Engineer: An arginine stands out at this site, midway along a helix rich in positive charge. It belongs to the addiction module toxin RelE from Puniceicoccales, and the binder is an antibody Fv.

Target sequence: MFTIYYDGEAETLIEELSAKARAEELNRDEKDLYRKIRKALQYLETNPRHPGLSSHEIDVLTEKYGVRIWESYLENKKAGARRMFWIYGPETKEITIVGIEKHPEPGRGFARVKLATKAIKRANDNQKRPKK

Starting binder: VH: EVQLVESGGGLVQPGGSLRLSCAASGFDFDLYSMNWVRQAPGKGLEWVANIGDATGIQYYVDSVRGRFTISRDNAKNSLYLQMNSLRAEDTAVYYCARGKLSEFSLSPNYFDYWGQGTLVTVSS VL: DIQMTQSPSTLSASVGDRVTITCRASQSISNNLAWYQQKPRKAPKLLIYKADELESGVPSRFSGSGSGTEFTLTISSLQPDDFATYYCQQYVDFPYTFGGGTKVEIK

Here is the predicted structure of the unmutated complex.
């Protein structure tokens, strides 16, 4: 089972939605997003390969950021389905969420995807450690 | 107003069965993991079972595994505990408890609201 | 399973006293500890989570401290409403486990 961490705007989003949920202040769209995020994270924690996630490594993002970048879907895979981006690490048995899409956007590629980099930089540093 | 109301407790013979219910109101039930916690007379608290909000994954204390089944019906805002093959050591007040939402939402929980409890007595 | 040991099991105190209750875990639980208050024939009430974070609506005379394996609940000035039994609970891994309880009685 993996320990899940959040980075950047993904962390801010999770904290904001959770606080609104506790306060009974989620609107309909926020509640829908929050439920889907929770479900995806519960699968990811136990099995990143769960069919409901449709997880894929994204080669263009992996090349851009220097670590393997994974995409999972928050809902049934269709045009505009919201995506969640994550990495294994920085340490063993960890997963870090580095991006979450808030809104459906059909026809969207990867060119405008901007990911949180704190955990990515740590994971890069771990890959570059001298072998002993 | 958050309310959790347990029912279904009573006197039962060893080897018997009971089904506990917990009616939830005043919050979005389907967003919260739910738990059963029991307290034997004059004793401390013991966690019994958890059911997840999104995936419905179930966890049990070893002493009840295979005998008890936790379930939920989100359309009815209800939590259940099916208790089979009851033993004298299962005698307790059973509480329905709500897992508090946390920033990471997936990890083990602490319980911010509790029902009043329902007494289960297992005796000949 | 992670065992939680509370001490003392019973404590006699007067209104206005500073009360300290200790909880020890059999292995490190970081800050994954909650404290509950329970009055006779009532359900437990959450006081503190993450070892030192006060639940909304809980009086500021309650505080928690500790990390790893040793934790304390402190009541800075005991009030009549505070005579109850207190439990710690770890929530790092299943099964969740509680301490044996500390009963705070009127002296």
């Amino acid at each position: 089972m993996f320990t899940i961490y959040y980075d950047g705007e993904a962390e801010t989003l999770i904290e904001e939605l959770s606080a609104k949920a506790r306060a009974e202040e989620l609107n309909r769209d926020e509640k829908d997003l929050y439920r889907k995020i929770r479900k995806a994270l519960q699968y990811l924690e136990t099995n990143p390969r769960h069919p409901g996630l449709s997880s894929h490594e994204i080669d263009v993002l992996t090349e851009k950021y220097g670590v393997r970048i994974w995409e999972s879907y928050l809902e049934n895979k269709k045009a505009g389905a919201r995506r969640m981006f994550w990495i294994y690490g920085p340490e063993t048995k960890e997963i870090t969420i580095v991006g979450i899409e808030k809104h459906p956007e059909p026809g969207r590629g990867f060119a405008r995807v901007k990911l949180a980099t704190k955990a990515i930089k740590r994971a890069n540093d771990n890959q570059k450690r001298p072998k002993k | 107003e958050v309310q959790l109301v347990e029912s279904g407790g009573g006197l039962v013979q060893p080897g018997g069965s009971l089904r506990l219910s917990c009616a939830a109101s005043g919050f979005d039930f389907d967003l919260y993991s739910m738990n059963w916690v029991r307290q034997a007379p004059g004793k401390g608290l013991e966690w019994v079972a958890n059911i997840g909000d999104a995936t419905g994954i179930q966890y049990y204390v070893d002493s009840v595994r295979g005998r008890f089944t936790i379930s939920r019906d989100n359309a009815k805002n209800s939590l259940y505990l099916q208790m089979n093959s009851l033993r004298a050591e299962d005698t307790a007040v059973y509480y329905c408890a709500r897992g508090k939402l946390s920033e990471f939402s997936l990890s083990p929980n602490y319980f911010d609201y509790w029902g009043q409890g329902t007494l289960v007595t297992v005796s000949s | 399973d992670i065992q939680m040991t509370q001490s003392p099991s019973t404590l006699s105190a007067s209104v206005g006293d500073r009360v300290t209750i200790t909880c020890r875990a059999s292995q490190s639980i970081s800050n994954n500890l909650a404290w509950y208050q329970q009055k006779p024939r009532k359900a437990p009430k959450l006081l503190i989570y993450k070892a030192d974070e006060l639940e909304s609506g809980v009086p500021s005379r309650f505080s928690g401290s500790g990390s790893g394996t040793e934790f304390t609940l402190t009541i800075s000035s005991l009030q009549p409403d505070d005579f109850a039994t207190y439990y710690c609970q770890q929530y790092v891994d299943f099964p969740y486990t509680f301490g044996g309880g500390t009963k705070v009685e009127i002296k």

Analyst: That is R38. Binder residues carry VH or VL, unlabelled residues are the target's, and numbering is sequential along each chain. Every structure and outcome here is a computed prediction, not a measurement.

At the start, VH D28, D30 and D53 form salt bridges with K31, R35 and R38. VH T55 hydrogen-bonds to Q42, and CDR-H3 lies across the helices.

Engineer: Which way does affinity move with VH G52L, L101V and F104M?

Analyst: Upward, as predicted, making this the current lead. In CDR-H2, VH L52 reaches Q42, which glycine could not. In CDR-H3, VH M104 settles against Y6, E11 and E15, where phenylalanine only grazed Y6. These gains may outweigh VH V101 giving up leucine's hold on A21 and R22.

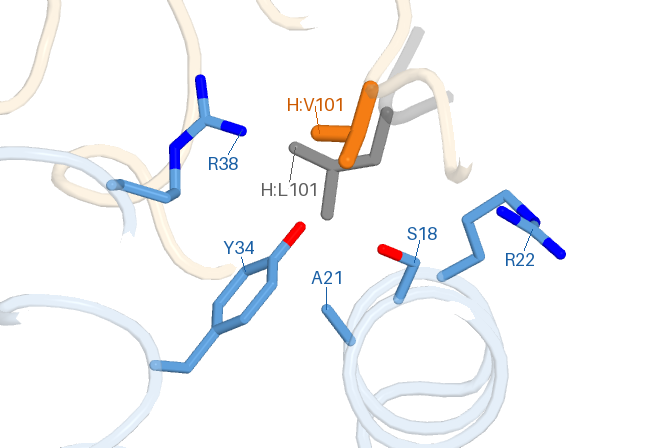
VH L101V near A21, R22 and R38, with the old side chain gray, the new one orange and target residues blue. Only one of the repeated predictions is pictured each time, with dashes for its possible hydrogen bonds; the text follows the consensus of the predictions, so the two can differ.

Engineer: After VH T55F, Y59N and M104W, how well does it bind?

Analyst: Probably far less well. The model cannot place the binder reliably, so the new contacts are unknown. Phenylalanine lacks the hydroxyl VH T55 offers Q42, and tryptophan may be too bulky for the space around VH M104.

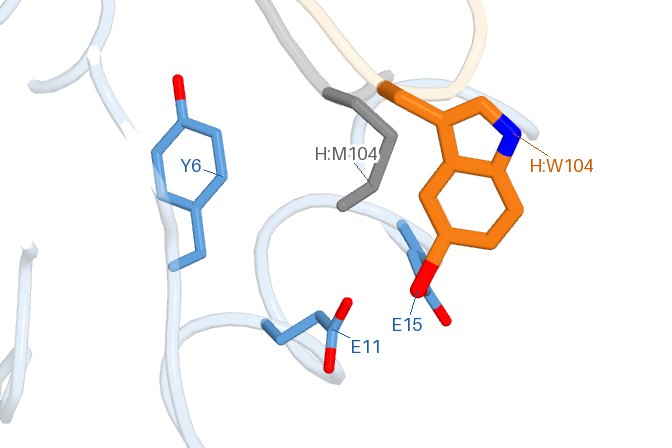
VH M104W with Y6, E11 and E15.

Engineer: Are VH T55R, S105T and P108T likely to make it stickier?

Analyst: No, it is predicted to be less sticky. VH R55 loses threonine's contacts with K39, Q42 and Y43, and VH D53 loses its bond to Q42. A long cation plausibly fits poorly beside this basic helix. In CDR-H3, VH T105 only brushes the target and VH T108 stays clear.

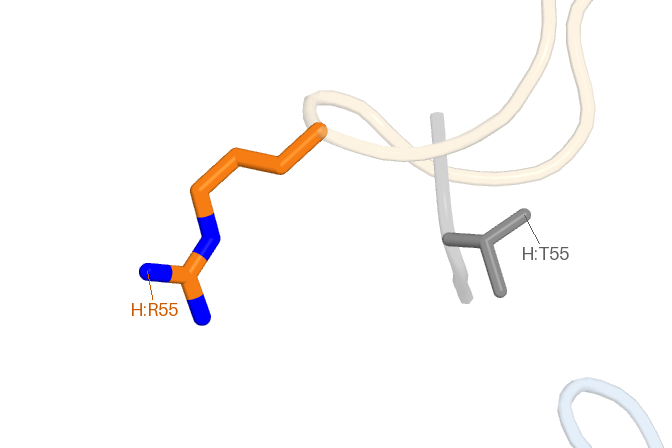
VH T55R, with the old binder laid onto the new pose and no target residue close enough to draw.

Engineer: Tell me what VH F27D, T55I and L106I do to affinity.

Analyst: They lower the predicted affinity. VH I55 keeps the backbone bond to Q42 but loses the side-chain bond and the K39 contact, again suggesting the hydroxyl matters. VH I106 shifts from R38 and L41 toward M1, Q42 and E45, while VH D27 loses a faint touch on E24.

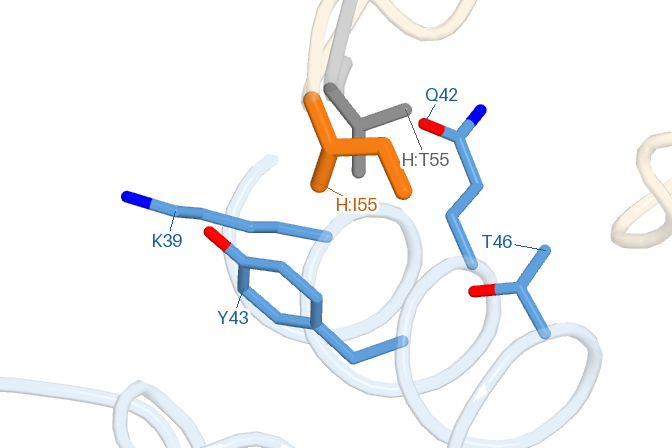
VH T55I with K39, Q42 and Y43.

Engineer: Any binding benefit from VH I57P, VH L106F and VL D93L?

Analyst: None; they are a predicted liability. VH F106 adds I14, Y34 and I37 to leucine's contacts, VH P57 meets Q42 and Y43, and VL 93 still just grazes M1. However, VH D53 loses its Q42 bond and VH L31 leaves R35. Wider nonpolar contact may not repay those losses.

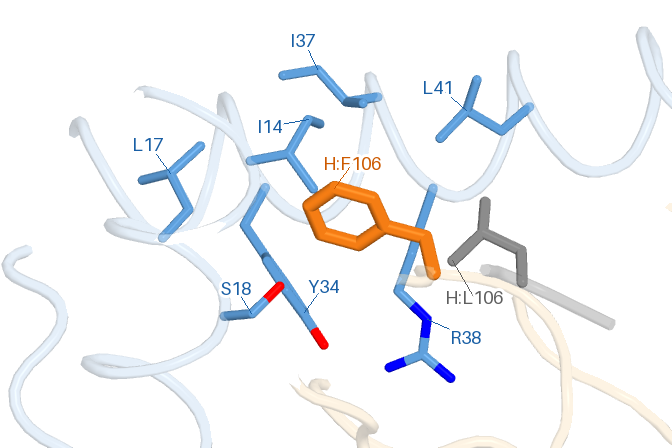
VH L106F among I14, Y34, I37, R38 and L41.

Engineer: How do VH D30E, L52I and L106I affect the favourability of binding?

Analyst: It goes down in the prediction, and the contacts don't explain why. VH E30 keeps the salt bridges to K31 and R35, VH I52 still meets Q42, and VH I106 adds Q42 and E45.

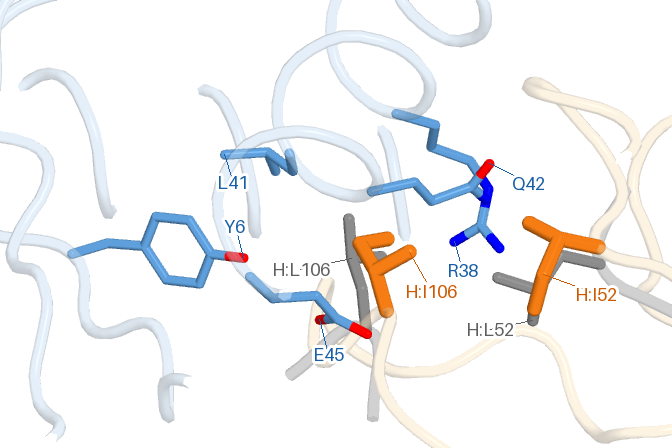
VH L106I and L52I with R38, L41, Q42 and E45.

Engineer: Where does affinity go with VH L52Y, VH L106I and VL D93T?

Analyst: Predicted affinity rises, and this becomes the current lead. VH Y52 keeps the Q42 contact and adds a hydrogen bond to E45, whose carboxylate suits a hydroxyl. VH I106 holds R38 and L41 and adds Q42, while VL T93 has no lasting contact. VH L106I also appears in losing candidates, so its own contribution is unclear.

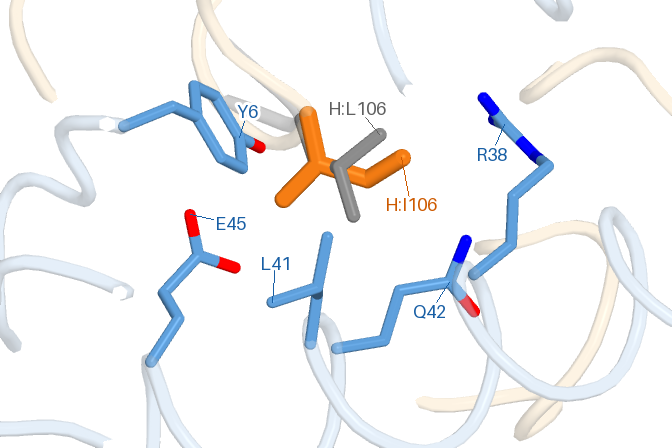
VH L106I beside R38, L41 and Q42.

Engineer: How well does it bind after VH G26D, D28N and L31R?

Analyst: Far less well, the model suggests. In CDR-H1, neutral VH N28 loses the K31 salt bridge. VH R31 leaves K31, R35 and R38 for the backbone of A21, perhaps repelled by their charge. VH D26 finds no partner.

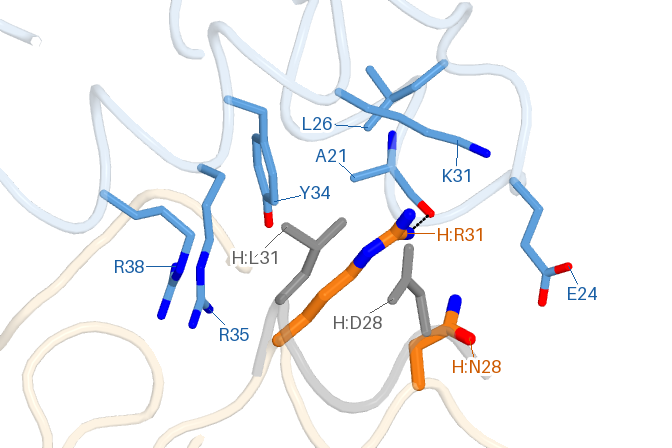
VH L31R and D28N with A21, K31, R35 and R38.

Engineer: Would VH D30L, Y52K and D53A make it stickier?

Analyst: No, it is expected to be far less sticky, with no dependable binding arrangement. The replacements remove the acids paired with R35 and R38 and add a positive charge, which probably spoils the electrostatic match.

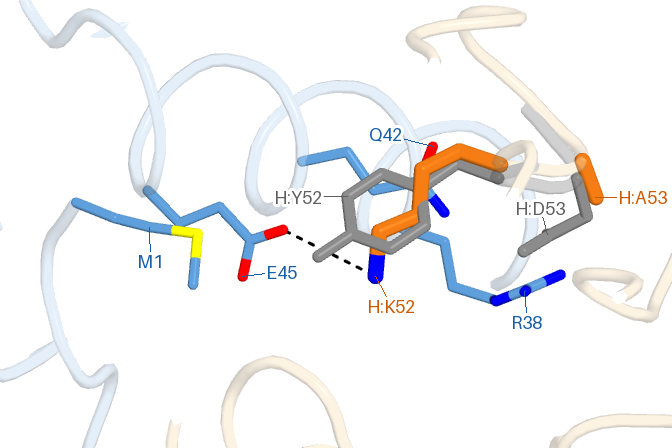
VH Y52K and D53A with R38, Q42 and E45.

Engineer: What do VH D30L, T55A and S107H do to affinity?

Analyst: They sharply lower it in the prediction. VH L30 touches R35 but cannot pair with its charge. VH A55 loses the bonds to Q42, and VH H107 loses serine's bond to E45. VH D53 also abandons R38 and Q42 for R35, so the polar network seems to unravel.

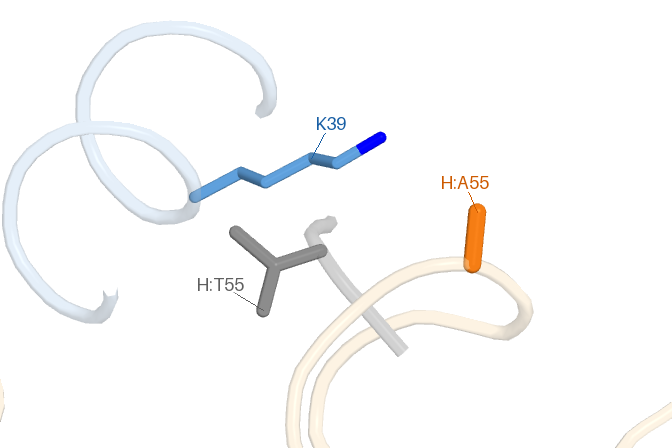
VH T55A near K39, with the old binder laid onto the new pose.

Engineer: Is there any benefit from VH Y52L, G99A and S105R?

Analyst: Yes, a predicted benefit, and this is now the current lead. VH L52 keeps Q42 but gives up E45, so that bond appears dispensable. Neither VH A99 nor VH R105 makes a steady contact in this pose. Elsewhere, VH D28 gains a backbone bond to E24, VH A54 meets R38 and VH V101 meets R22. Alanine might stiffen CDR-H3, but the contacts leave the cause open.

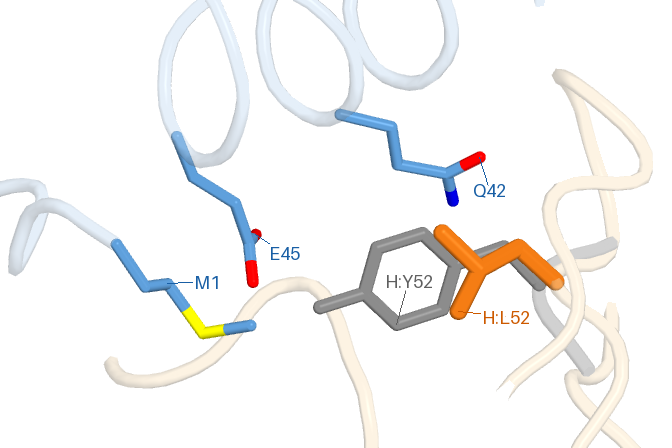
VH Y52L with M1, Q42 and E45.

Engineer: How favourable is binding with VH Y32S, D53K and S107V?

Analyst: Much less favourable by prediction, and the binder's position becomes uncertain. VH K53 puts a positive charge where aspartate paired with R38, a likely source of repulsion. VH V107 lacks the hydroxyl that bonded E45, and VH S32 removes a ring lying near A21 and R22.

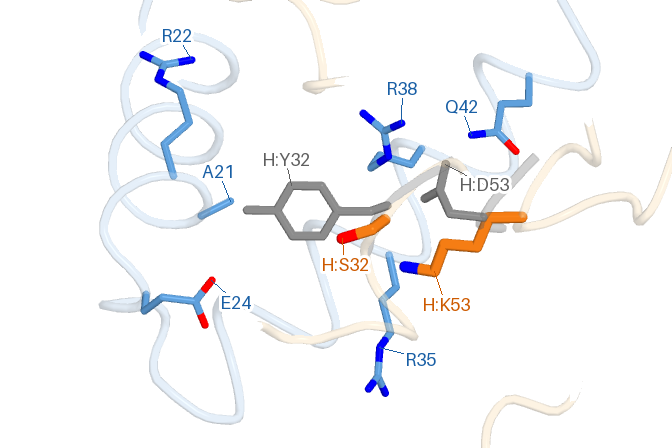
VH D53K and Y32S with R22, R38 and Q42, the variant laid onto the earlier design's pose.

Engineer: Which way does affinity move with VH L31M, VH Y32G and VL F94Y?

Analyst: Steeply downward, as modelled. VH M31 trades K31 and R35 for Y34, VH G32 loses its light contacts, and VH D30 loses its K31 salt bridge. VL Y94 meets M1 as phenylalanine did. Removing the VH Y32 ring may leave CDR-H1 poorly supported.

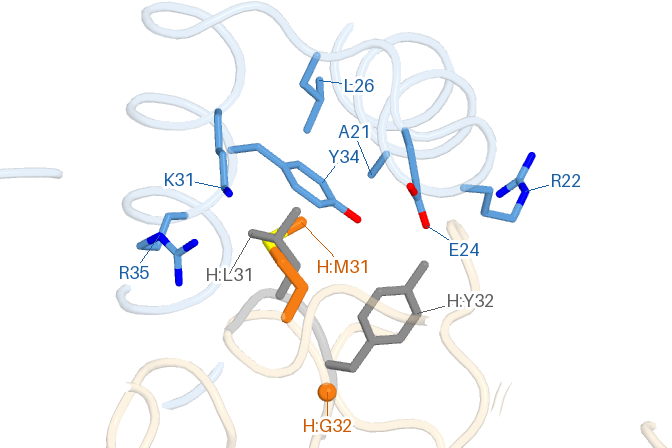
VH L31M and Y32G with A21, K31, Y34 and R35.

Engineer: After VH I57M, VH K100F and VL Y91V, how well does it bind?

Analyst: Probably better, so it becomes the current lead. VH M57 extends from Y43 to T46. VH F100 rests against R22, which lysine only skimmed; an aromatic ring can suit arginine and avoids like-charge repulsion. VL 91 is out of contact either way. VH R98 also gains a salt bridge to E24, and VH Y32 bonds to the A21 backbone. No replacement can take sole credit.

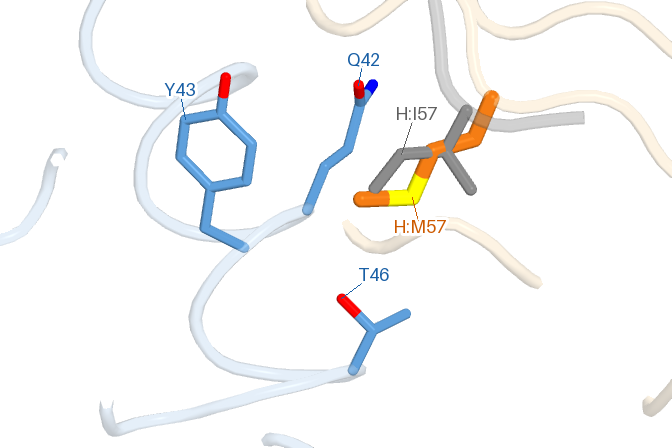
VH I57M with Q42, Y43 and T46.

Engineer: Are VH D30A, A54W and R105W likely to make it stickier?

Analyst: No, the model expects it to be far less sticky. VH A30 loses the R35 salt bridge, and bulky VH W54 keeps K39 but loses R38. In the current lead, VH R105 lies along I4 and Y6 and hydrogen-bonds to I4 and R38. Tryptophan merely brushes that strand, perhaps lacking arginine's flexible reach.

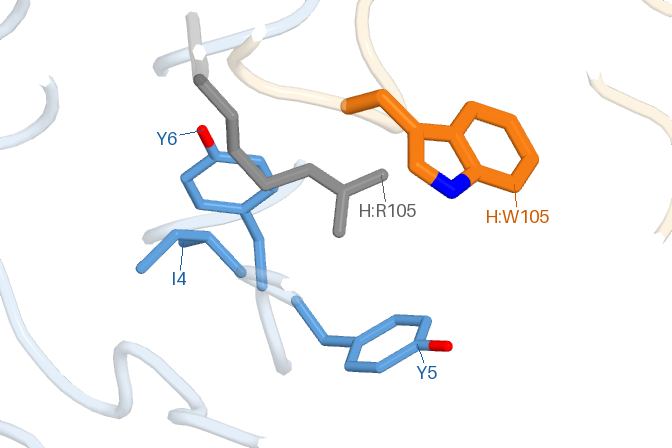
VH R105W near I4, Y5 and Y6, with the old binder laid onto the new pose.

Engineer: Tell me the effect of VH D30N, F100L and E103Q on affinity.

Analyst: They lower predicted affinity. VH N30 has a backbone bond to R35 in place of the salt bridge. VH L100 still meets R22, and VH Q103 keeps its backbone bond to Y6. With contacts so similar, the lost negative charge is a plausible cause.

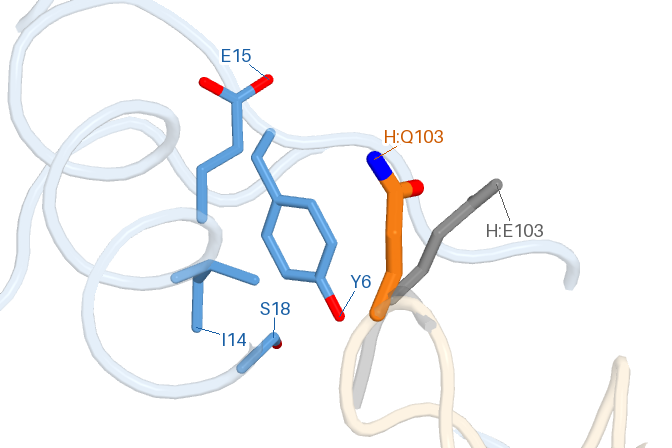
VH E103Q with Y6, I14 and E15.

Engineer: Does binding benefit from VH D28Y, L52M and I106G?

Analyst: No, they are a large predicted liability. VH Y28 gains contacts around E24 and L26 but forfeits the K31 salt bridge. VH G106 loses M1, Q42 and E45, probably leaving a gap. VH M52 still meets Q42, and VH R98 loses its pairing with E24.

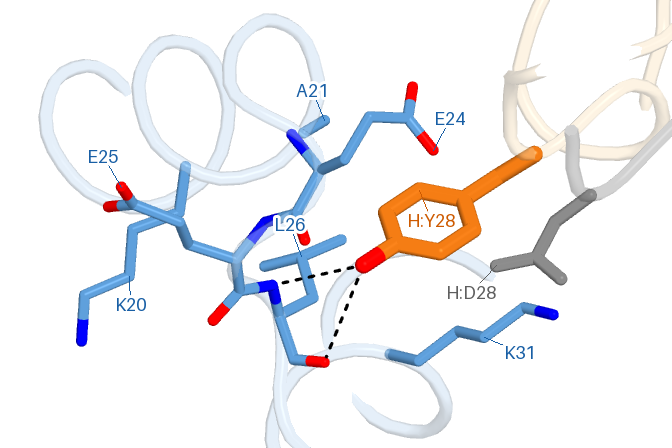
VH D28Y with A21, E24, L26 and K31.

Engineer: Which design comes out best overall?

Analyst: The current lead, predicted to bind far better than the start, with a confidently modelled interface. It carries VH G52L, I57M, G99A, K100F, L101V, F104M, S105R and L106I, plus VL Y91V and D93T.

Its sequence: VH: EVQLVESGGGLVQPGGSLRLSCAASGFDFDLYSMNWVRQAPGKGLEWVANILDATGMQYYVDSVRGRFTISRDNAKNSLYLQMNSLRAEDTAVYYCARAFVSEMRISPNYFDYWGQGTLVTVSS VL: DIQMTQSPSTLSASVGDRVTITCRASQSISNNLAWYQQKPRKAPKLLIYKADELESGVPSRFSGSGSGTEFTLTISSLQPDDFATYYCQQVVTFPYTFGGGTKVEIK

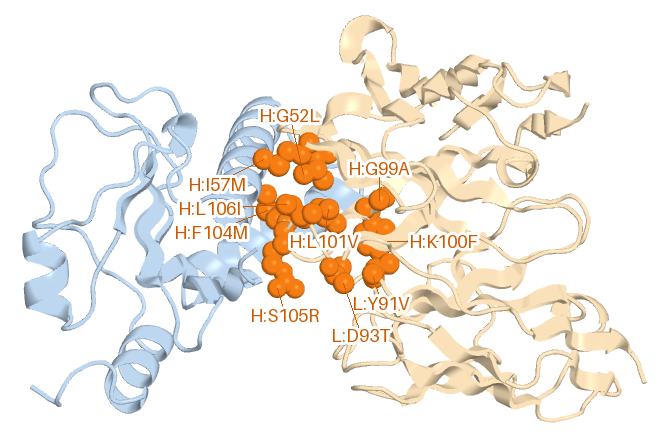
The final complex, with the target pale blue, the binder pale orange and side chains that differ from the start as orange spheres.

Engineer: What does this target want from a binder?

Analyst: The predictions favor aspartates at VH 28, 30 and 53, facing K31, R35 and R38, and a small hydroxyl-bearing threonine at VH 55 for Q42. Around them, they favor VH L31 against Y34 and R35, VH Y32 by A21, leucine at VH 52, a small VH A54, and methionine at VH 57 against Y43 and T46.

In CDR-H3, the favored design sets VH F100 against R22, pairs VH R98 with E24, and fits flexible VH M104 among I14, Y34 and I37. VH R105 lies along I4 and Y6, and aliphatic VH I106 sits by Q42 and E45.

Because replacements come in groups, these preferences are inferences. They argue against neutralizing the aspartates, putting cations at VH 31, 53 or 55, crowding VH 54 or 104 with tryptophan, and stripping away the side chain at VH 32 or 106.